User: The target is an aspartate/glutamate racemase family protein from an uncultured Oscillibacter species.

Target sequence: MKKLALIHTVRPGYLRFAGEIAAALPNISITNTLDEFLAKEAVEQGVSPHLRNRFFMTAALAESTGADLIVCTCTSMIPLMDSVCPFLRVPMILIDDEMHRRAPFLGNRVTIFATAESALAPTLQKYRESALQQDAGERQTATLACPEANSYMRAGNMEEHDRLVLKAAEKIRDTDLVILAQYSITHLAERIKAICGCEVIGSGTYCIQEIARILDEPIQSKKM

Starting minibinder: MRRRSAFDRRLRSLYDAFQSNPDSSMDEEQRREIEELFEAAIRRRGGSDPTARDLRSIRRAIDGMGARDRYILFQFVDLIRNYRRRRR

The two are predicted to dock like this:
Amino acid sequence: MKKLALIHTVRPGYLRFAGEIAAALPNISITNTLDEFLAKEAVEQGVSPHLRNRFFMTAALAESTGADLIVCTCTSMIPLMDSVCPFLRVPMILIDDEMHRRAPFLGNRVTIFATAESALAPTLQKYRESALQQDAGERQTATLACPEANSYMRAGNMEEHDRLVLKAAEKIRDTDLVILAQYSITHLAERIKAICGCEVIGSGTYCIQEIARILDEPIQSKKM
Amino acid sequence: MRRRSAFDRRLRSLYDAFQSNPDSSMDEEQRREIEELFEAAIRRRGGSDPTARDLRSIRRAIDGMGARDRYILFQFVDLIRNYRRRRR
């Protein structure tokens, strides 16, 4: 049985993603490692040797479960991946890797939407690098932050979080693709699409496709 | 120089930690290659970044290392790169 280890840094939504994977890939085993300090330090201190060392240790703990693949669900860890991954014995990917391979071909006027400002710059940079690497060139890009919503999420008030995210979505203009830079807002994707009138993508579905490909496991349909 | 002395102490400490841990399935040739990387860095006082050859030696040995040794090597590479950036 193939083993998948997930690394999370926030509580909202992480078991939902594990559940979505389990439904789509019923023949793999999943473990979850939550290290809330990673997100806290990334927001408060940014990238540092201390954060880099801690991320390596968390990744090594995930590896120690016997995992065949590690997925990090926190996009604030984007800047740390190249320094950590070479020292692991198993592959580690970010939840948004596959989404960014597809995104340059889904729209030319892109808004990167997050509640945490710390996720915006790394996600925008990753999007631009993917577009350049695939010879798509630069695109019209905008960012949208909703930090008050992030504060409510961290306080455990998801009702107010969701309300503020949807209200912020009303500000999206001149956009044909919205990239949701955090898994924690992807449950709102259809409602955001209804508000802004354009394509809205999140990382989860694409990540499940990538997991299936790497582990050589078929994706199950959830029909019925 | 306080910063250079601290660098030398950390480098030596990482090498001592690597040498004291027999918990690996790394063969003796791979272990010797890694030890040469530490010894060269100590002689040069970390004056150069790890080369492509150095990184290939680390890569070949990774599968035979436990997490502790891999953390020591991770810190070793990070220490060299950060020291080089500051000295210009």

Advisor: The structures and binding effects here are computed rather than measured, reflecting how a model judges each predicted interface.

User: The first mutant makes the binder swaps I62M and V77F. What happens?

Advisor: I62 in helix 3 and V77 in helix 4 both rest against target F87. With the swaps, the modelled interaction gets much stronger, and this becomes the current lead. M62 reaches target L88 and R89 as well as F87, while F77 stays on that same ring. Binder L55 also picks up target P86. Longer nonpolar side chains probably cover this patch more fully, though neither swap can take the credit alone.

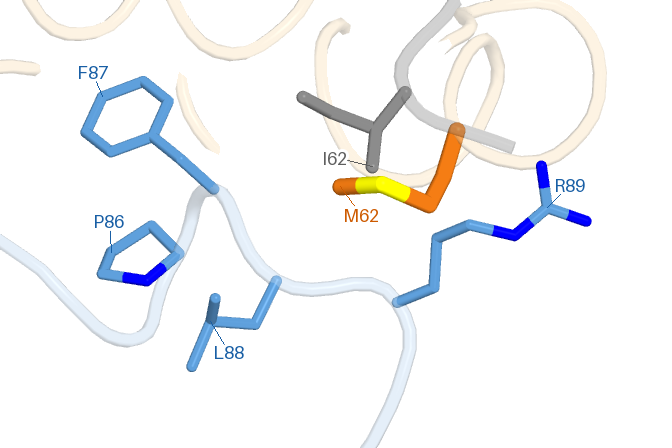
I62M beside target P86, F87, L88 and R89, with the old side chain gray, the new one orange and target residues blue. Dashes in these pictures mark polar contacts in a single prediction; the description keeps to bonds found in a majority of the models.

User: What about F38M with D63V?

Advisor: F38 in helix 2 has no steady contact with the target, and D63 in helix 3 only grazes target R89. Predicted binding is sharply reduced, so both swaps are dropped. The mutant cannot be placed reliably on the target, which leaves the cause open.

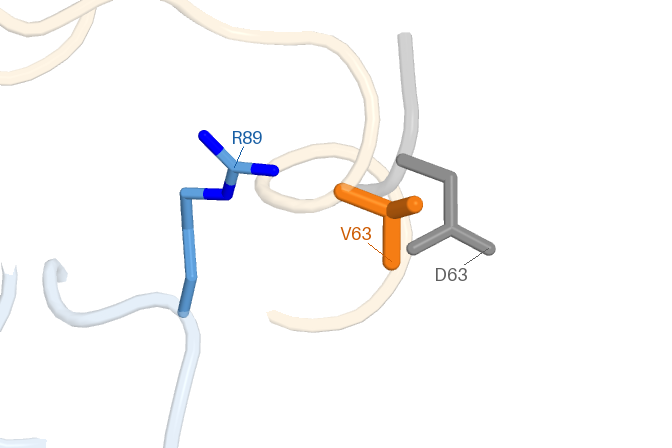
D63V with target R89.

User: How do D8E, E35L and Y71D fare together?

Advisor: D8 in helix 1 and E35 in helix 2 make no lasting target contact. Y71 in helix 4 hydrogen-bonds to target N53 and leans on target F56. The mutant is a better predicted binder and becomes the current lead.

E8 and L35 still do not engage, but D71 meets target P49 and forms a salt bridge with target R52. The binder shifts, bringing its L55 and R59 onto target F87, while its R70 loses a salt bridge to target E63. The new charge pair is a plausible reason, although Y71D is not tested alone.

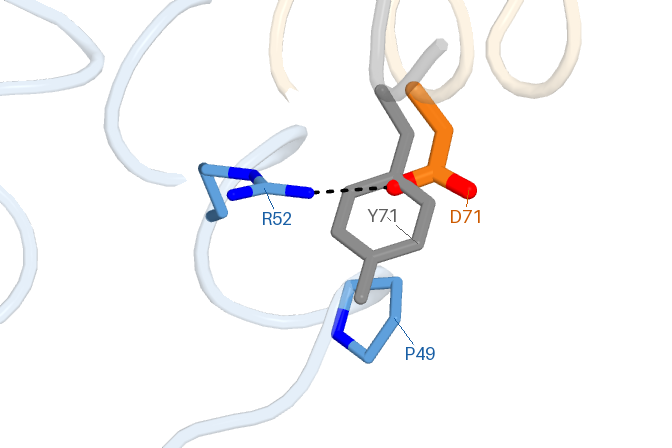
Y71D with target P49 and R52, the old binder overlaid on the new pose.

User: And A67G by itself?

Advisor: A67 in helix 4 just brushes target N53. The swap is computed to be strongly unfavorable, so alanine stays. The G67 backbone hydrogen-bonds to target N53, and binder F74 loses touch with target V84, but these small changes hardly explain the result. Glycine's flexibility may make the helix less stable.

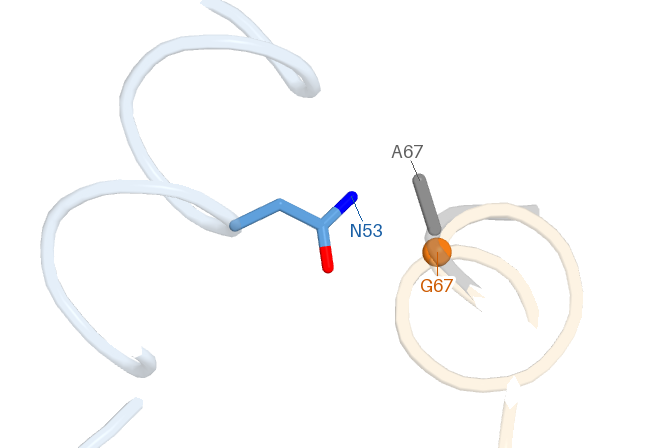
A67G next to target N53.

User: What does D49E do?

Advisor: D49 sits in a binder loop without a steady target partner. The mutant is a much poorer predicted binder and is set aside. E49 finds no partner either, and binder F74 again slips off target V84. The contacts offer no convincing explanation.

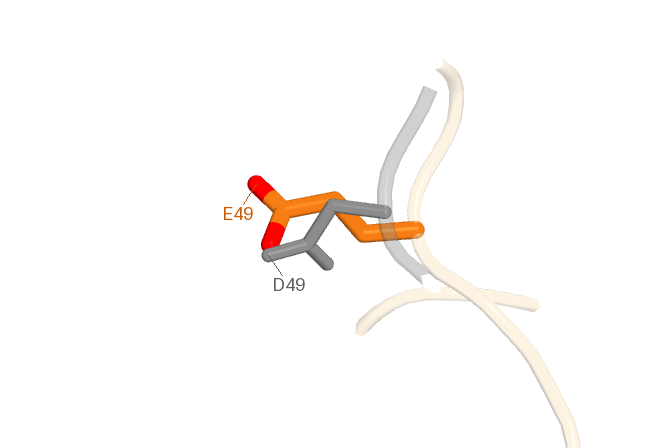
D49E, with no target residue near enough to draw.

User: Suppose the swaps are L55D and R70L.

Advisor: L55 in helix 3 lies against target P86 and F87. R70 in helix 4 hydrogen-bonds to target N53 and rests on target F56. The modelled interaction gets far weaker, and the current lead stands. No dependable bound arrangement emerges. A charge beside the nonpolar patch could be costly, as could the loss of arginine's hydrogen bond.

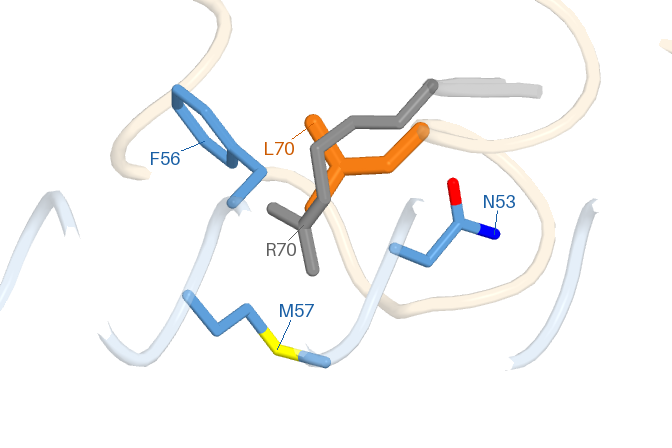
R70L with target N53, F56 and M57.

User: How about L55Y with D71L?

Advisor: Binder L55 touches target P86 and F87, while binder D71 touches target P49 and pairs with target R52. Predicted binding is greatly reduced, so neither swap is kept. Y55 retains the same partners, but L71 moves to target F56 and M57. The pose shifts, and binder R59 lets go of target F87. Trading a salt bridge for nonpolar contact may be the problem, though the bulkier tyrosine could contribute.

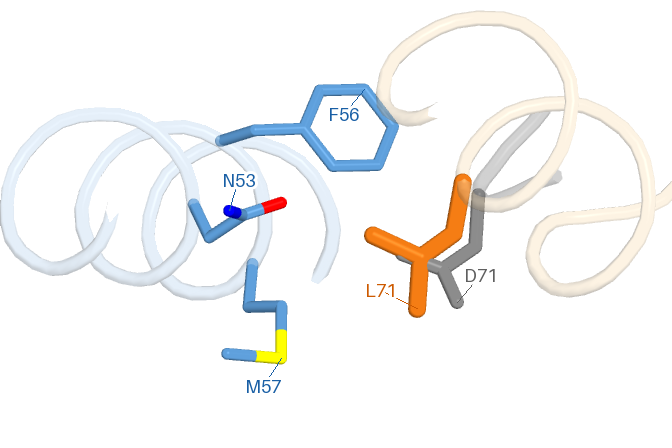
D71L with target N53, F56 and M57, the old binder superimposed on the new pose.

User: What comes of Q75D?

Advisor: Q75 in helix 4 makes only glancing contact with target R52. Predicted binding is improved, and the swap joins the current lead. D75 forms a salt bridge with target R52, and binder D71 gains hydrogen bonds to target R52 and N53. The backbone of binder A67 also bonds to target N53.

This swap is isolated, and the likely reason is that another carboxylate complements the arginine's positive charge. Binder F74 loses target V84 here too, so that loss alone is unlikely to explain the A67G and D49E results.

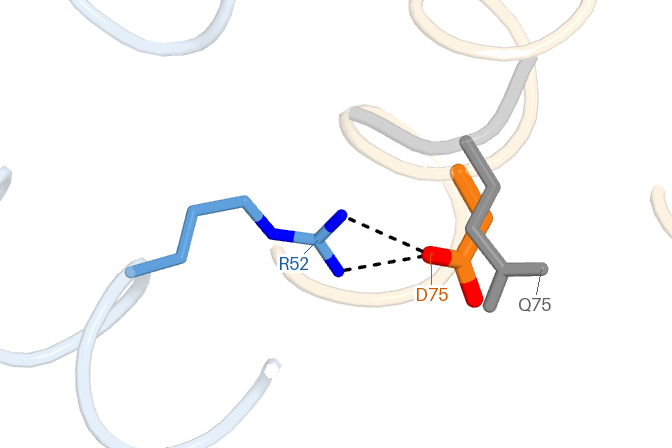
Q75D beside target R52.

User: What if R70Q, R81S and R85P are combined?

Advisor: All three lie in helix 4. R70 hydrogen-bonds to target N53 and lies along target F56 and M57. R81 bonds to the backbone of target D82, and R85 forms a salt bridge with that same residue. The combination is computed to be highly unfavorable and is discarded. Its position on the target is uncertain. Shorter, neutral side chains probably give up these polar contacts, and proline may also distort the helix.

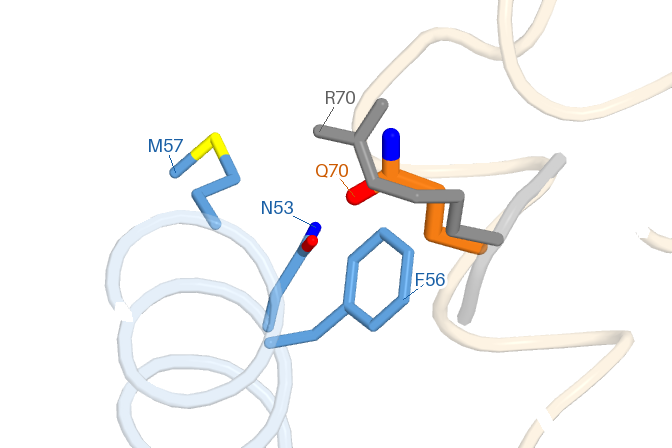
R70Q with target N53, F56 and M57, the mutant overlaid on the earlier design's pose.

User: And M62V, R70W and R85Y?

Advisor: Binder M62 touches target F56 and F87, binder R70 spans target N53, F56 and M57, and binder R85 pairs with target D82. This is a far poorer predicted binder, so the current lead holds. There is no trustworthy pose to inspect. Shorter reach at position 62 or the loss of either arginine could matter.

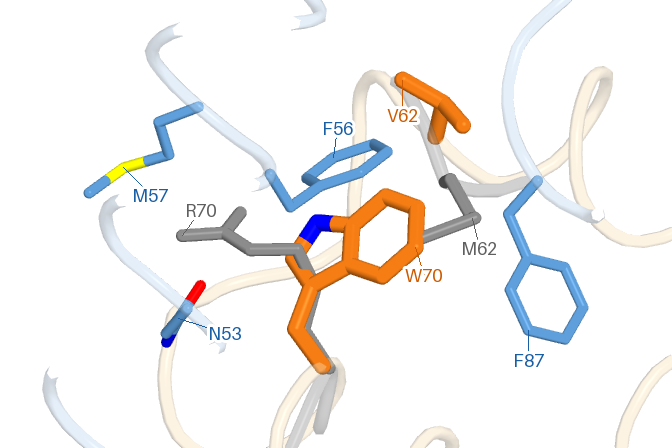
R70W and M62V with target N53, F56, M57 and F87, the mutant placed on the earlier design's pose.

User: What is the effect of L55V alone?

Advisor: In the current lead, L55 rests on target F87. The modelled interaction gets weaker, and leucine is retained. V55 only skims target P86, and binder D63 loses its salt bridge to target R89. Valine seems too short to fill leucine's place, and its branching near the backbone is less suited to a helix.

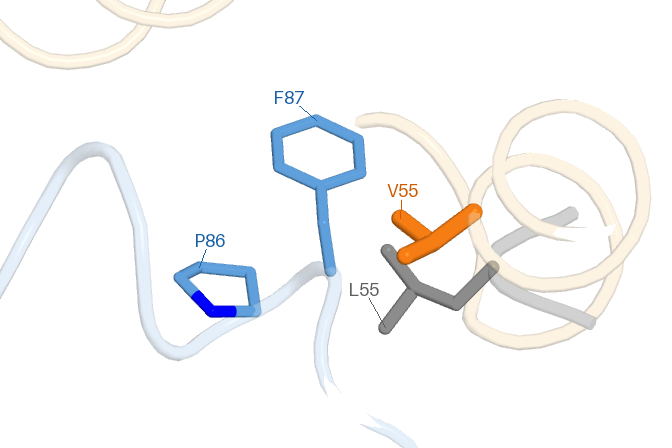
L55V near target P86 and F87.

User: How does a mutant with L55S, R70N and F77K do?

Advisor: Binder L55 and F77 both contact target F87, while binder R70 engages target N53, F56 and M57. Predicted binding is reduced steeply, and none of the swaps carries forward. The model finds no convincing placement. Serine and lysine would plausibly strip nonpolar cover from target F87, and asparagine lacks arginine's reach, but their effects cannot be separated.

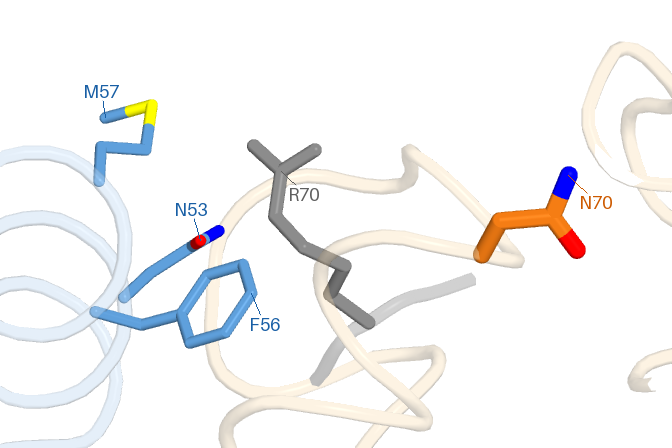
R70N with target N53, F56 and M57, the mutant superimposed on the earlier design's pose.

User: What about the aromatic swaps M62F, A67Y and R70W?

Advisor: Binder M62 sits against target F56 and F87. Binder R70 and the A67 backbone hydrogen-bond to target N53, with R70 also touching target F56 and M57. The set is computed to be very unfavorable, leaving the current lead in place.

The rings do find partners: F62 meets target F56 and R89, Y67 bonds to target N53, and W70 covers target F56, M57 and F87. However, binder D63 loses its salt bridge to target R89, and binder D71 its backbone hydrogen bond to target R52. The added bulk may disturb the surrounding polar contacts.

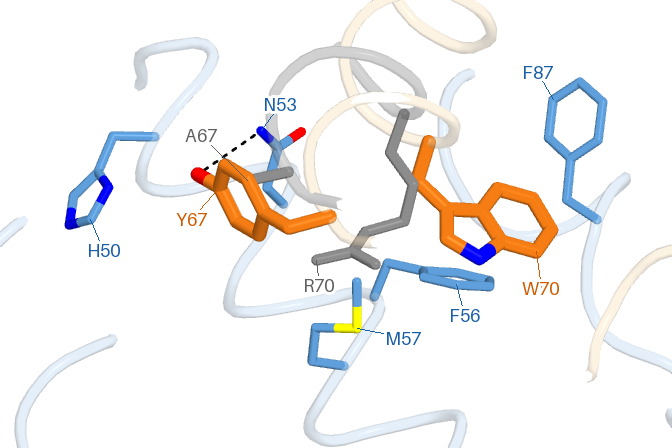
R70W and A67Y among target H50, N53, F56, M57 and F87.

User: What happens with R10Q, L55I and R81L?

Advisor: R10 in helix 1 has no regular target contact. Binder L55 touches target F87, and binder R81 lies against target D82 and bonds to its backbone. The modelled interaction gets much weaker, so the mutant is dropped. Q10 remains unengaged, I55 still reaches target F87, and L81 scarcely meets target D82. Binder R70 also loses target M57. Isoleucine's different shape or the missing hydrogen bond might contribute, but the contacts single out no cause.

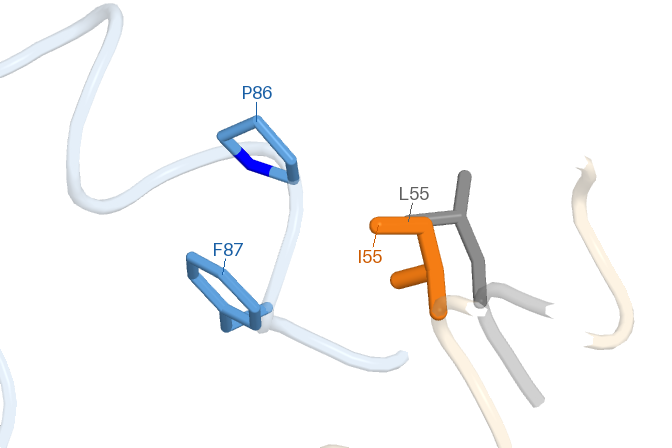
L55I with target P86 and F87.

User: And I58V, M62R and R81L together?

Advisor: I58 in helix 3 touches target F87, binder M62 touches target F56 and F87, and binder R81 bonds to the backbone of target D82. Predicted binding is improved, making this the current lead.

V58 stays on target F87, and L81 rests against target D82. R62 keeps methionine's partners and adds a salt bridge to target E63 and a hydrogen bond to the target F87 backbone, despite the nearby positive charge of target R89. The pose shifts, so binder M65 and R70 reach target F87 as binder L55 leaves it.

Arginine may suit position 62 because its long stem packs while its tip makes polar bonds, though the swap is not isolated. R81L appears in both this mutant and the previous one, so it does not decide the outcome alone.

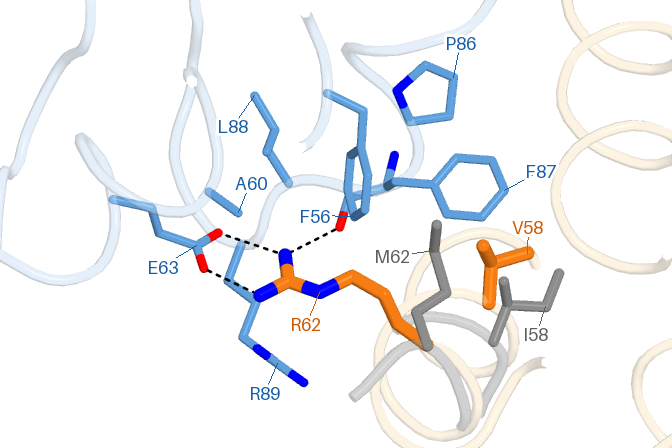
M62R and I58V with target F56, A60, E63, P86, F87, L88 and R89.

User: Which design is best overall?

Advisor: That mutant is, with a confidently modelled interface and far better predicted binding than the start. It carries D8E, E35L, I58V, I62R (by way of methionine), Y71D, Q75D, V77F and R81L.

Final sequence: MRRRSAFERRLRSLYDAFQSNPDSSMDEEQRREILELFEAAIRRRGGSDPTARDLRSVRRARDGMGARDRDILFDFFDLILNYRRRRR

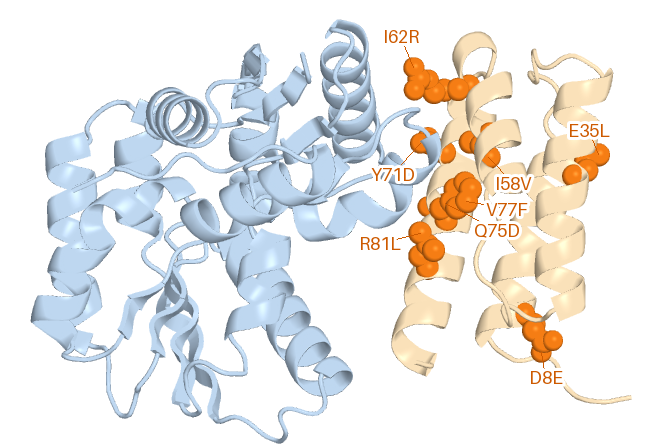
The whole final complex, with the target pale blue, the binder pale orange and side chains that differ from the start as orange spheres.

User: What does this target want from a binder?

Advisor: The predictions favor nonpolar cover around target F87, P86 and F56, supplied mainly by helices 3 and 4. Binder V58, L73, F74 and F77, along with loop residue M65, gather around target F87, while binder L55 covers target P86. Binder arginines at 59, 62 and 70 combine packing with hydrogen bonds.

Around that patch, they favor complementary charges: binder D71 and D75 for target R52, binder R62 for target E63, binder D63 for target R89, and binder R85 for target D82 and E129. Of the gains, only Q75D is shown in isolation.

The predictions argue against valine at binder position 55, glycine at 67 and, for unclear reasons, glutamate at 49. Every mutant replacing binder L55 or R70 is a poorer predicted binder, although R70 only changes alongside other residues. Combined swaps also suggest avoiding crowded aromatics at 62, 67 and 70, and polar or charged side chains at 55 and 77.